Designing a minibinder against the regulatory protein RecX

The binder covers a largely helical surface of RecX from Marinilabiliaceae, where aromatic and aliphatic side chains lie among arginines, lysines and a few acidic residues. All structures and binding outcomes described here are computed, and none comes from an experiment.

Target sequence: MDQIRDEVKSALNKAAALCSAGEKSVSDIRTKLEKWDLSTDEMAWIIQTLINERFIDHQRFASFFVKDKFRFNKWGKRKIAFELSRKGIEQDIIQEALQTIDDADYAIVIKEILTVKLRQIKNKDPWQTKSALLRFGTSKGFETDAILQTINKLTNDDSDL

Starting binder sequence: DDDDDDEELEEMFRFYSERERRKLFMILFPIAVELAKRVKRTGDPELKRDLDEIMNELRILLAL

Folding the sequences together gives this model.
């Protein structure tokens, strides 16, 4: 006797395929399921099944998310933590994943993004330049003190570029 | 370059602790004061635009 609707079985298979194509959080899958004709109990059953079968794993998701966003999007830890928190990732998992970012690599990325931005700034005085760099670094999710230290190095270290 | 970036910044400011928002405000405020003086002296529309942007950020930080 089959007590699971065909629509629920189809939704499970579709959600599992999405998880196989890339790491997903519970929040990611819930957003997809909400667009389908499923009851609250049916959505919960699908999500729990995906967790039980390891299609969804928040530790794996957070580890991948941190590496991906830091390496390719050049996001700072504050933006990464913010976005993981919005996805419902547990705070201890977020903090553990962020610790995988190497401190030396972190400093290099801050300098890299601010150097590129500085070269794009034209016809601005030193105060406007500092403001633009600070706002840009903040929008990428880097810590205020780290941004300012990098700005000071960039404006003190180079008169020829 | 669009409203999504500005909305994302406001949401991120909400995520900051009150201490971090206050620190950022205290750093931006003197910059805004200096820009305001320069706009008054020169009437430079580009400086005015930059001032308006930083004033909007200060307003958001203060309201949170």
């Amino acid at each position: 006797m089959d007590q699971i609707r065909d629509e629920v079985k189809s939704a499970l298979n579709k959600a599992a395929a999405l998880c196989s194509a890339g790491e997903k959080s519970v929040s990611d899958i819930r957003t997809k399921l909400e667009k389908w004709d499923l009851s609250t109990d049916e959505m919960a059953w699908i999500i729990q099944t995906l967790i039980n079968e390891r299609f969804i794993d928040h530790q794996r998701f957070a580890s991948f998310f941190v590496k991906d966003k830091f390496r390719f999007n050049k996001w700072g830890k504050r933006k990464i933590a913010f976005e993981l928190s919005r996805k419902g990732i547990e705070q201890d998992i977020i903090q553990e994943a962020l610790q995988t970012i190497d401190d030396a690599d972190y400093a290099i990325v801050i300098k890299e993004i601010l150097t590129v931005k500085l070269r794009q700034i034209k016809n601005k005085d030193p105060w406007q330049t500092k403001s633009a760099l600070l706002r840009f670094g903040t929008s990428k999710g880097f810590e205020t003190d780290a941004i300012l230290q990098t700005i000071n190095k960039l404006t003190n270290d180079d008169s020829d570029l | 370059d669009d409203d999504d970036d500005d909305e994302e910044l406001e949401e991120m400011f909400r995520f900051y602790s009150e201490r971090e928002r206050r620190k950022l405000f205290m750093i931006l405020f003197p910059i805004a004061v200096e820009l305001a003086k320069r706009v008054k002296r020169t009437g430079d529309p580009e400086l005015k635009r930059d001032l308006d942007e930083i004033m909007n950020e200060l307003r958001i930080l203060l309201a949170l």

The binder has three helices and 64 residues, so any higher residue number belongs to the target. Each mutant is made from, and compared with, the best design so far.

Problem: Glu11, in the binder's first helix, touches target Phe82 and forms a salt bridge with Arg86. What does methionine in its place do?

Solution: The mutant ranks about the same and is set aside. Methionine lies against both residues, so nonpolar contact may offset the lost charge pair.

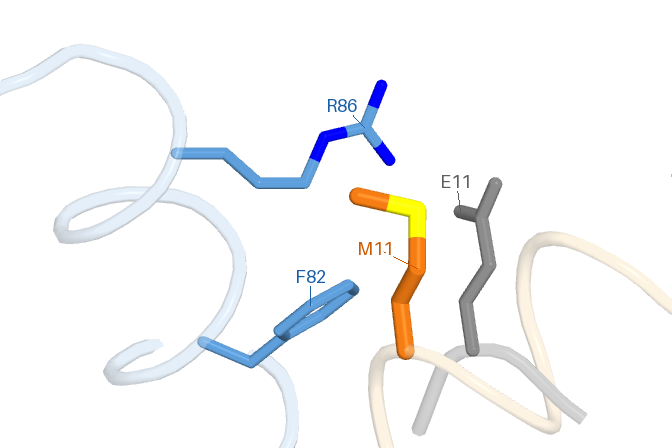
Methionine (orange) in place of Glu11 (gray), with target Phe82 and Arg86 in blue. The close-ups each come from a single predicted structure, whose polar contacts are dashed; a bond that most other predictions lack is treated as absent in the text.

Problem: Glu20, in the second helix, rests against target Arg78 and pairs with its charge. How does aspartate in place of Glu20 fare?

Solution: Predicted affinity is essentially unchanged, and glutamate stays. The shorter acid still reaches Arg78, which may be enough, although the first helix loses contacts with Lys79 and Thr138.

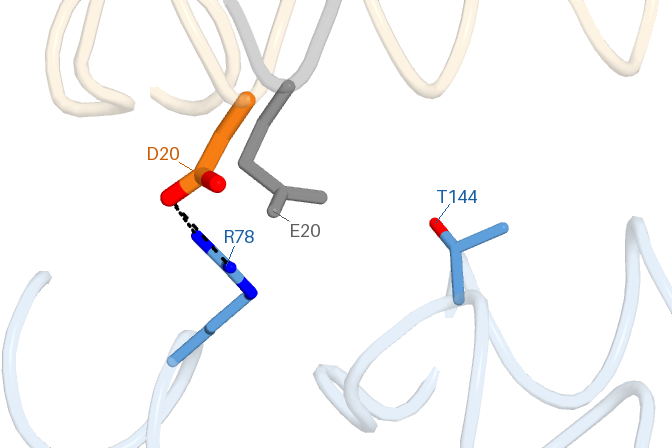
Aspartate in place of Glu20, with target Arg78 and Thr144.

Problem: Glu8, in the first helix, pairs with target Lys79 but sits near the like-charged Glu83. Glu46, in the third, grazes Lys122 and Lys124. What about asparagine in place of Glu8 and tyrosine in place of Glu46?

Solution: The calculation shows no preference, and neither is kept. Asparagine only brushes the target and tyrosine finds no lasting partner. Losing an attraction and a repulsion together may balance out.

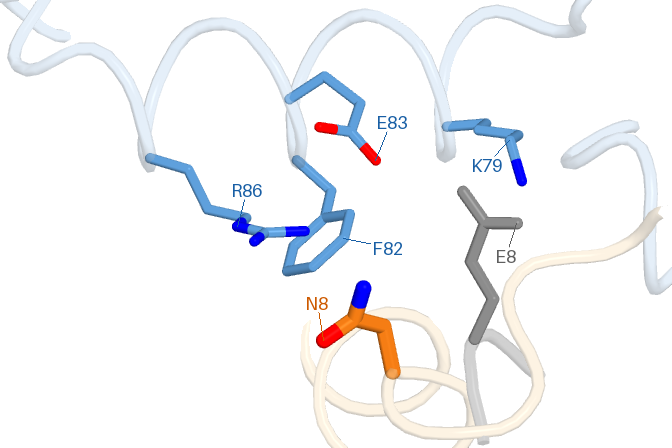
Asparagine in place of Glu8, with target Lys79, Phe82, Glu83 and Arg86.

Problem: Tyr16, in the loop after the first helix, touches target Arg78 and Thr138. Arg38, in the second helix, pairs with Asp125. What follows from leucine in place of Tyr16 and histidine in place of Arg38?

Solution: The mutant ranks lower and is dropped. The model cannot place it reliably, and the loss of the ring, the salt bridge or both could be responsible.

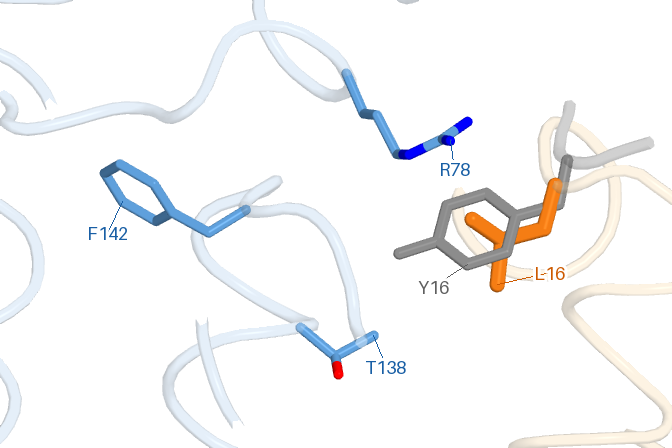
Leucine in place of Tyr16, with target Arg78, Thr138 and Phe142.

Problem: Lys23, in the second helix, forms a salt bridge with target Asp145. Does arginine in its place matter?

Solution: The ranking holds steady, and lysine stays. Arginine makes the same bridge, suggesting that either positive side chain serves.

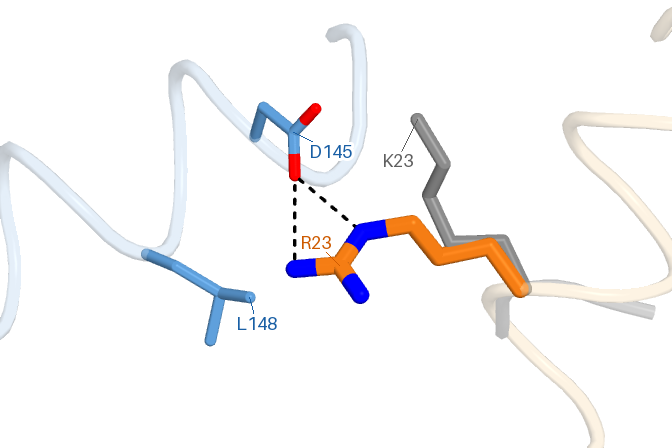
Arginine in place of Lys23, with target Asp145 and Leu148.

Problem: Binder Glu11 reaches both Phe82 and Arg86 of the target. What happens with the shorter aspartate in its place?

Solution: Expected affinity is about the same, and the replacement is not kept. Aspartate touches Phe82 without bridging to Arg86, so that bridge seems to contribute little.

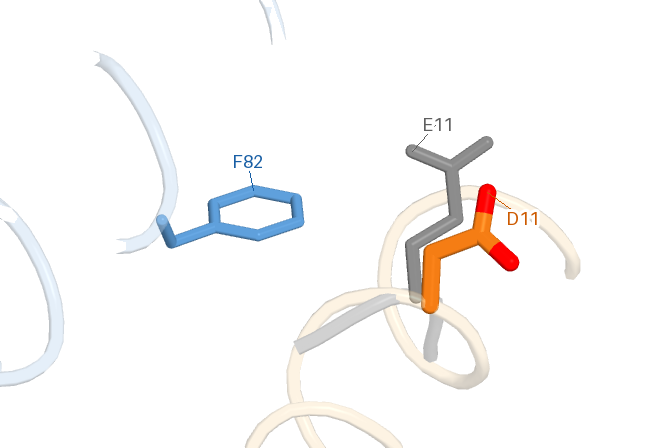
Aspartate in place of Glu11 beside target Phe82, with the old binder laid onto the new pose.

Problem: Binder Tyr16 meets target Arg78 and Thr138, while Leu47, in the third helix, meets Gln128. What does alanine in place of each do?

Solution: The pair is disfavored by the calculation and discarded. No dependable binding arrangement emerges. Stripping away large side chains probably removes useful packing, but their separate effects cannot be read here.

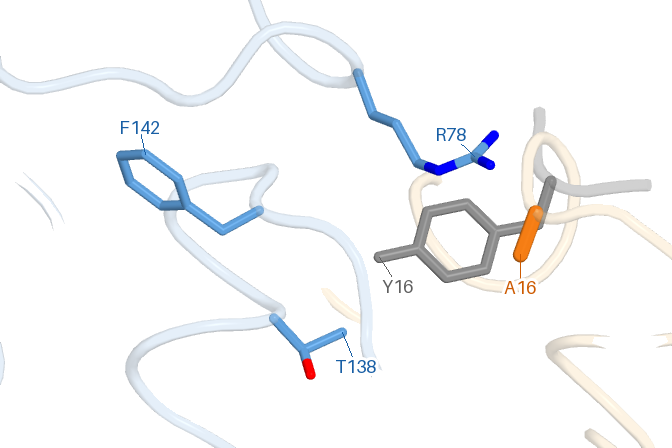
Alanine in place of Tyr16, with target Arg78, Thr138 and Phe142.

Problem: Met12, in the first helix, sits among target Lys79, Phe82, Ser139 and Gly141. How does leucine in place of Met12 compare?

Solution: It is expected to enhance affinity greatly, and this becomes the best design so far. Leucine keeps these neighbors except Gly141. Binder Tyr16 now touches that glycine and hydrogen bonds to the backbone of target Thr138 and Phe142, while Glu11 loses its bridge to Arg86. The shorter, branched leucine may leave room for the tyrosine to settle in.

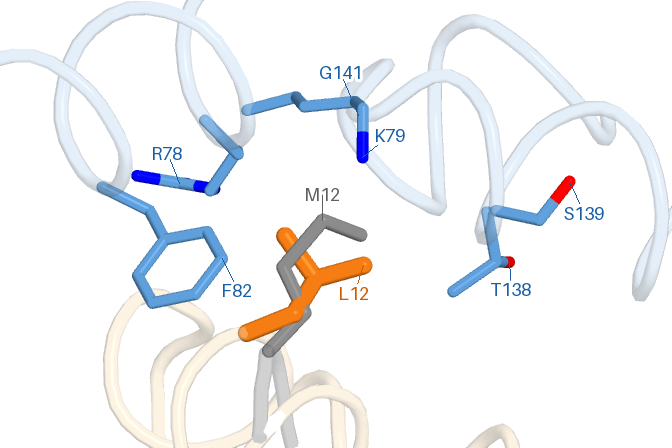
Leucine in place of Met12, with target Lys79, Phe82, Ser139 and Gly141.

Problem: Glu34, in the second helix, touches target Trp127 in the starting design but now has no regular partner. What does glutamine in its place do?

Solution: The mutant ranks higher and is carried forward. Glutamine has no regular partner either, so its own contacts do not explain the gain. The effect may be indirect, since binder Leu28 now meets Ser131 and Asp50 hydrogen bonds to Gln128.

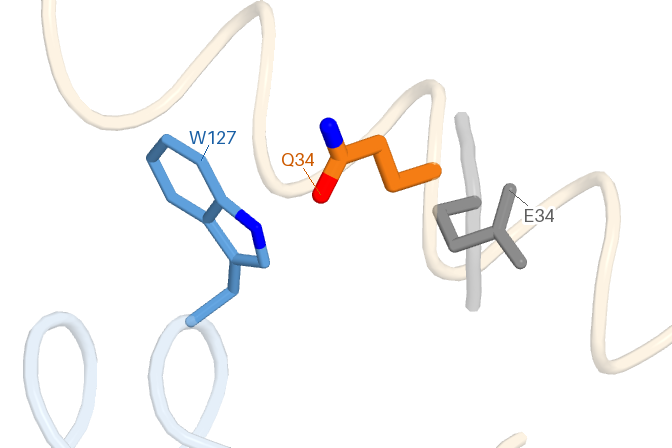
Glutamine in place of Glu34, with target Trp127.

Problem: Pro30, in the second helix, makes no sustained contact with the target. What comes of lysine in place of Pro30?

Solution: The mutant is less likely to bind, by the model, so proline stays. Lysine skims Trp127 and Asp160. Binder Leu35 and Leu47 gain contacts, but Glu20 lets go of Thr144 and Glu8 of Arg86. Proline often bends a helix, and that shape may suit this surface.

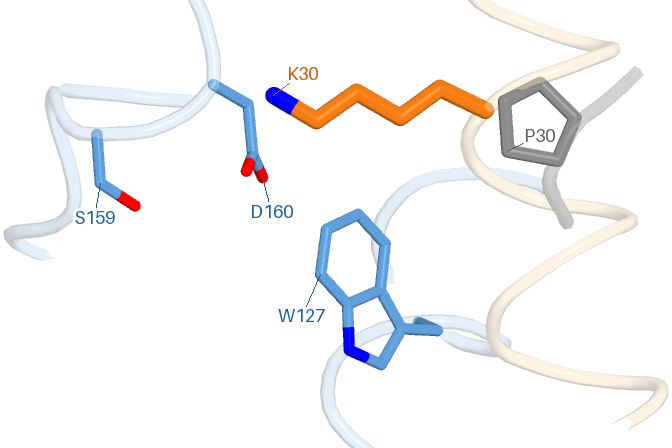
Lysine in place of Pro30, with target Trp127, Ser159 and Asp160.

Problem: Glu53, in the third helix, forms a salt bridge with target Arg135. How does glutamine in its place fare?

Solution: It is expected to reduce affinity and is dropped. A hydrogen bond to Arg135 replaces the bridge. Because the two side chains are similar in size, the missing charge is the likely cause.

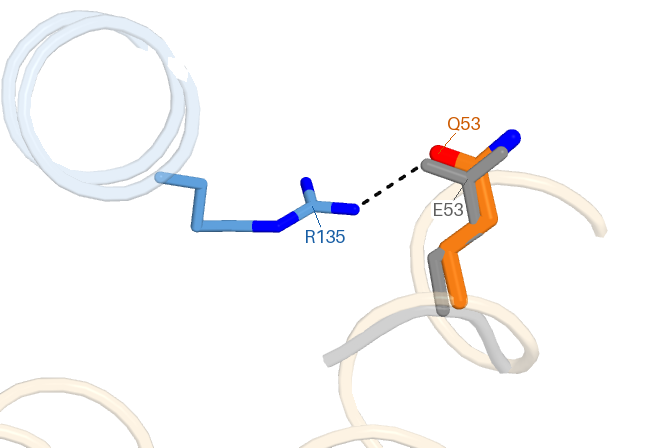
Glutamine in place of Glu53, with target Arg135.

Problem: Binder Glu8 now pairs with target Arg86 while remaining near Glu83. What does serine in place of Glu8 change?

Solution: The ranking is much the same, and glutamate stays. Serine makes no persistent contact, again suggesting that this position adds little on balance.

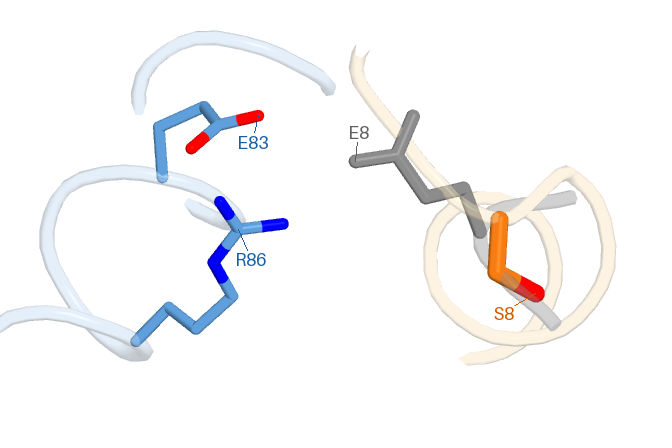
Serine in place of Glu8, with target Glu83 and Arg86.

Problem: Phe15, in the first helix, lies against target Ala81, Phe82 and Ser85, and its backbone hydrogen bonds to Arg78. What about isoleucine in its place?

Solution: The calculation disfavors it, and phenylalanine remains. Isoleucine touches Arg78, Lys79 and Phe82, giving up Ala81, Ser85 and the hydrogen bond. A compact, branched side chain apparently cannot cover the patch as a flat ring does.

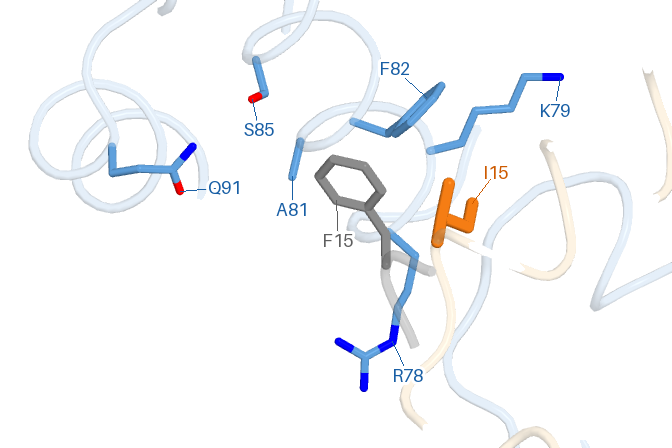
Isoleucine in place of Phe15, with target Arg78, Lys79, Ala81, Phe82 and Ser85.

Problem: Binder Tyr16 nestles among target Arg78, Thr138, Gly141 and Phe142, hydrogen bonding to the backbone there. What does leucine in place of Tyr16 do alone?

Solution: The mutant ranks far lower and is discarded. The model finds no trustworthy placement for it, so there are no new contacts to interpret. Leucine probably lacks the reach and flat shape to fill this site.

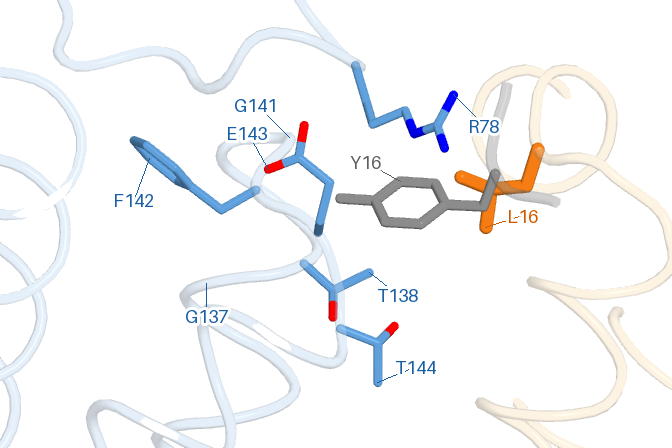
Leucine in place of Tyr16, with target Arg78, Thr138, Gly141 and Phe142.

Problem: In the third helix, Glu46 has no stable partner, while Glu57 rests against target Arg135 and pairs with its charge. What follows from aspartate in place of Glu46 and valine in place of Glu57?

Solution: The mutant is favored by the calculation, and both replacements join the best design so far. Asp46 stays unengaged, and Val57 touches Arg135 without a salt bridge. Binder Leu24 shifts from Thr144 to Thr138, which Phe13 leaves. Valine may suit the arginine's hydrocarbon stem, but neither replacement can be credited alone.

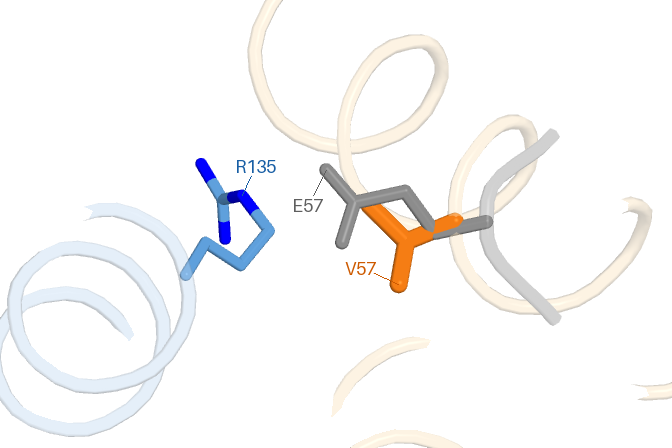
Valine in place of Glu57, with target Arg135.

Problem: Binder Tyr16 hydrogen bonds to the backbone of target Thr138 and Phe142, and Ile54, in the third helix, touches Ser131 and Arg135. How do phenylalanine in place of Tyr16 and valine in place of Ile54 fare?

Solution: Predicted affinity hardly moves, and neither is kept. Phenylalanine preserves the ring's contacts without the hydrogen bonds, and valine retains only Arg135. The remaining packing seems sufficient.

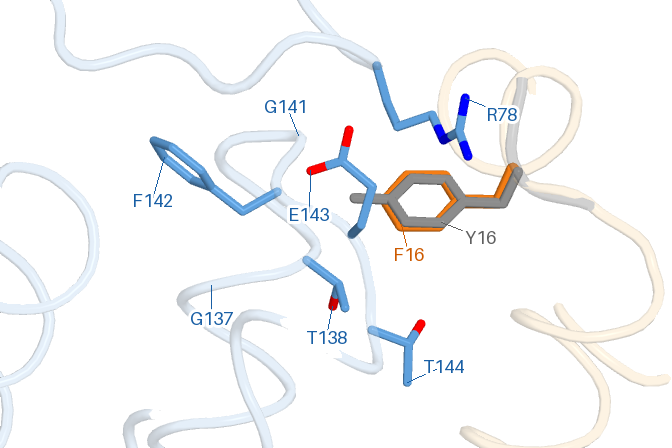
Phenylalanine in place of Tyr16, with target Arg78, Thr138, Gly141 and Phe142.

Problem: Binder Glu8 now just grazes target Phe82. Asp50, in the third helix, forms salt bridges with Lys124 and Arg135 and hydrogen bonds to Gln128. What about aspartate in place of Glu8 and serine in place of Asp50?

Solution: The mutant is far less likely to bind, by the model, and is dropped. Asp8 has no lasting contact, and Ser50 keeps the hydrogen bond but no bridges. Packing also shifts elsewhere. Since other replacements at position 8 are tolerated, the lost charge at 50 is the likelier cause, though it is not tested alone.

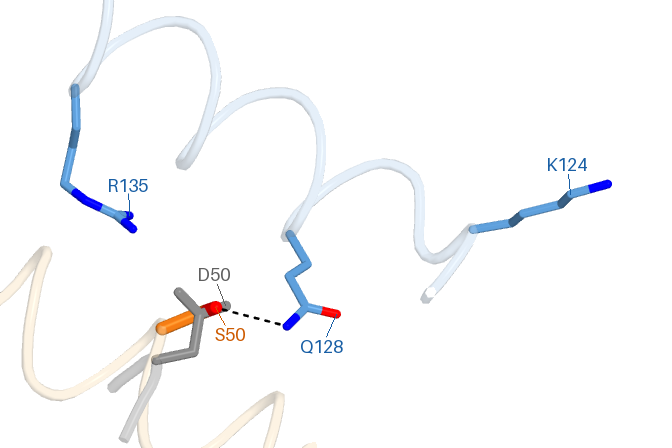
Serine in place of Asp50, with target Lys124, Gln128 and Arg135.

Problem: Binder Phe15 still covers target Ala81, Phe82 and Ser85. How does leucine in its place compare?

Solution: It is expected to reduce affinity sharply and is rejected. Leucine keeps the backbone hydrogen bond to Arg78 and touches Phe82 but, like isoleucine, misses Ala81 and Ser85. That shared loss points to the ring's breadth as the useful feature.

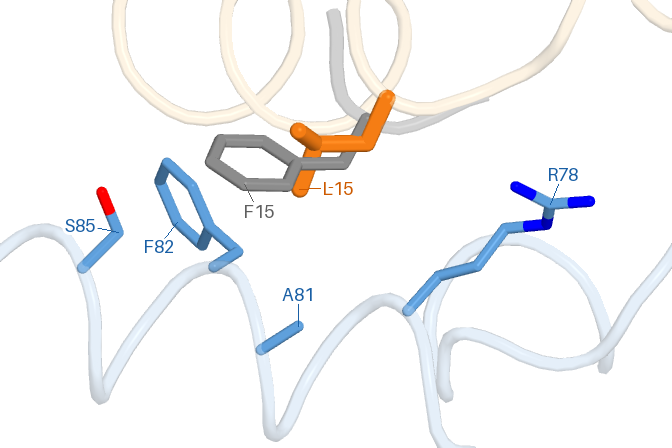
Leucine in place of Phe15, with target Arg78, Ala81, Phe82 and Ser85.

Problem: Binder Tyr16 offers both ring contacts and hydrogen bonds around target Thr138 and Phe142. What does phenylalanine in its place do alone?

Solution: The two rank about equally, and tyrosine stays. The ring still meets Arg78, Thr138, Gly141 and Phe142, and binder Leu9 gains contact with Ser139. Set beside the leucine result at position 16, this suggests that the ring matters much more than the hydroxyl.

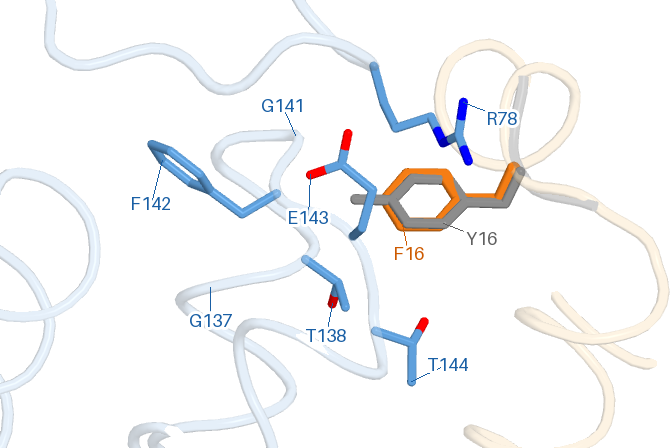
Phenylalanine in place of Tyr16, with target Arg78, Thr138, Gly141 and Phe142.

The overall best design carries leucine in place of Met12, glutamine in place of Glu34, aspartate in place of Glu46 and valine in place of Glu57. It ranks far higher than the start, and its interface is predicted with confidence.

Final binder sequence: DDDDDDEELEELFRFYSERERRKLFMILFPIAVQLAKRVKRTGDPDLKRDLDEIMNVLRILLAL

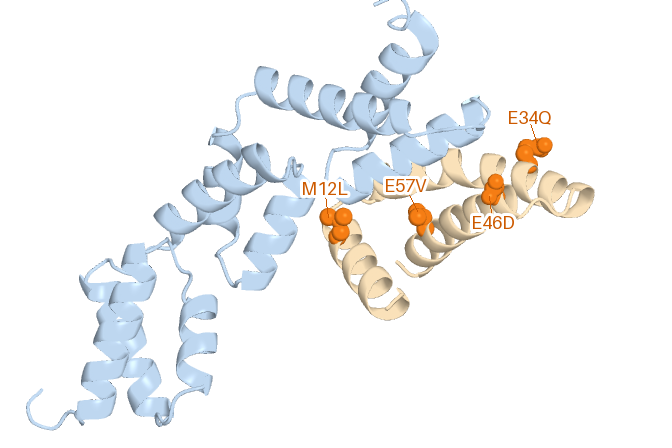
The final complex, with the target pale blue, the binder pale orange and side chains that differ from the start as orange spheres.

Against this target, the predictions favor a binder anchored by neighboring aromatic rings: phenylalanine at 15 across target Ala81, Phe82 and Ser85, and tyrosine or phenylalanine at 16 among Arg78, Thr138, Gly141 and Phe142. Beside them, leucine is strongly preferred to methionine at 12. In the modelled second helix, Leu24, Ile27, Leu28 and Ile31 cover the surface around target Ser131 and Leu134, though none is varied. Either acid serves at 20, and lysine or arginine at 23. Proline is preferred to lysine at 30, and glutamine to glutamate at 34.

Facing target Arg135, the predictions favor negative charge at 53 and probably at 50, while 57 accepts valine. Positions 8 and 11 appear permissive. The changes to avoid are aliphatic side chains in place of either ring and neutral ones in place of Glu53 or, probably, Asp50.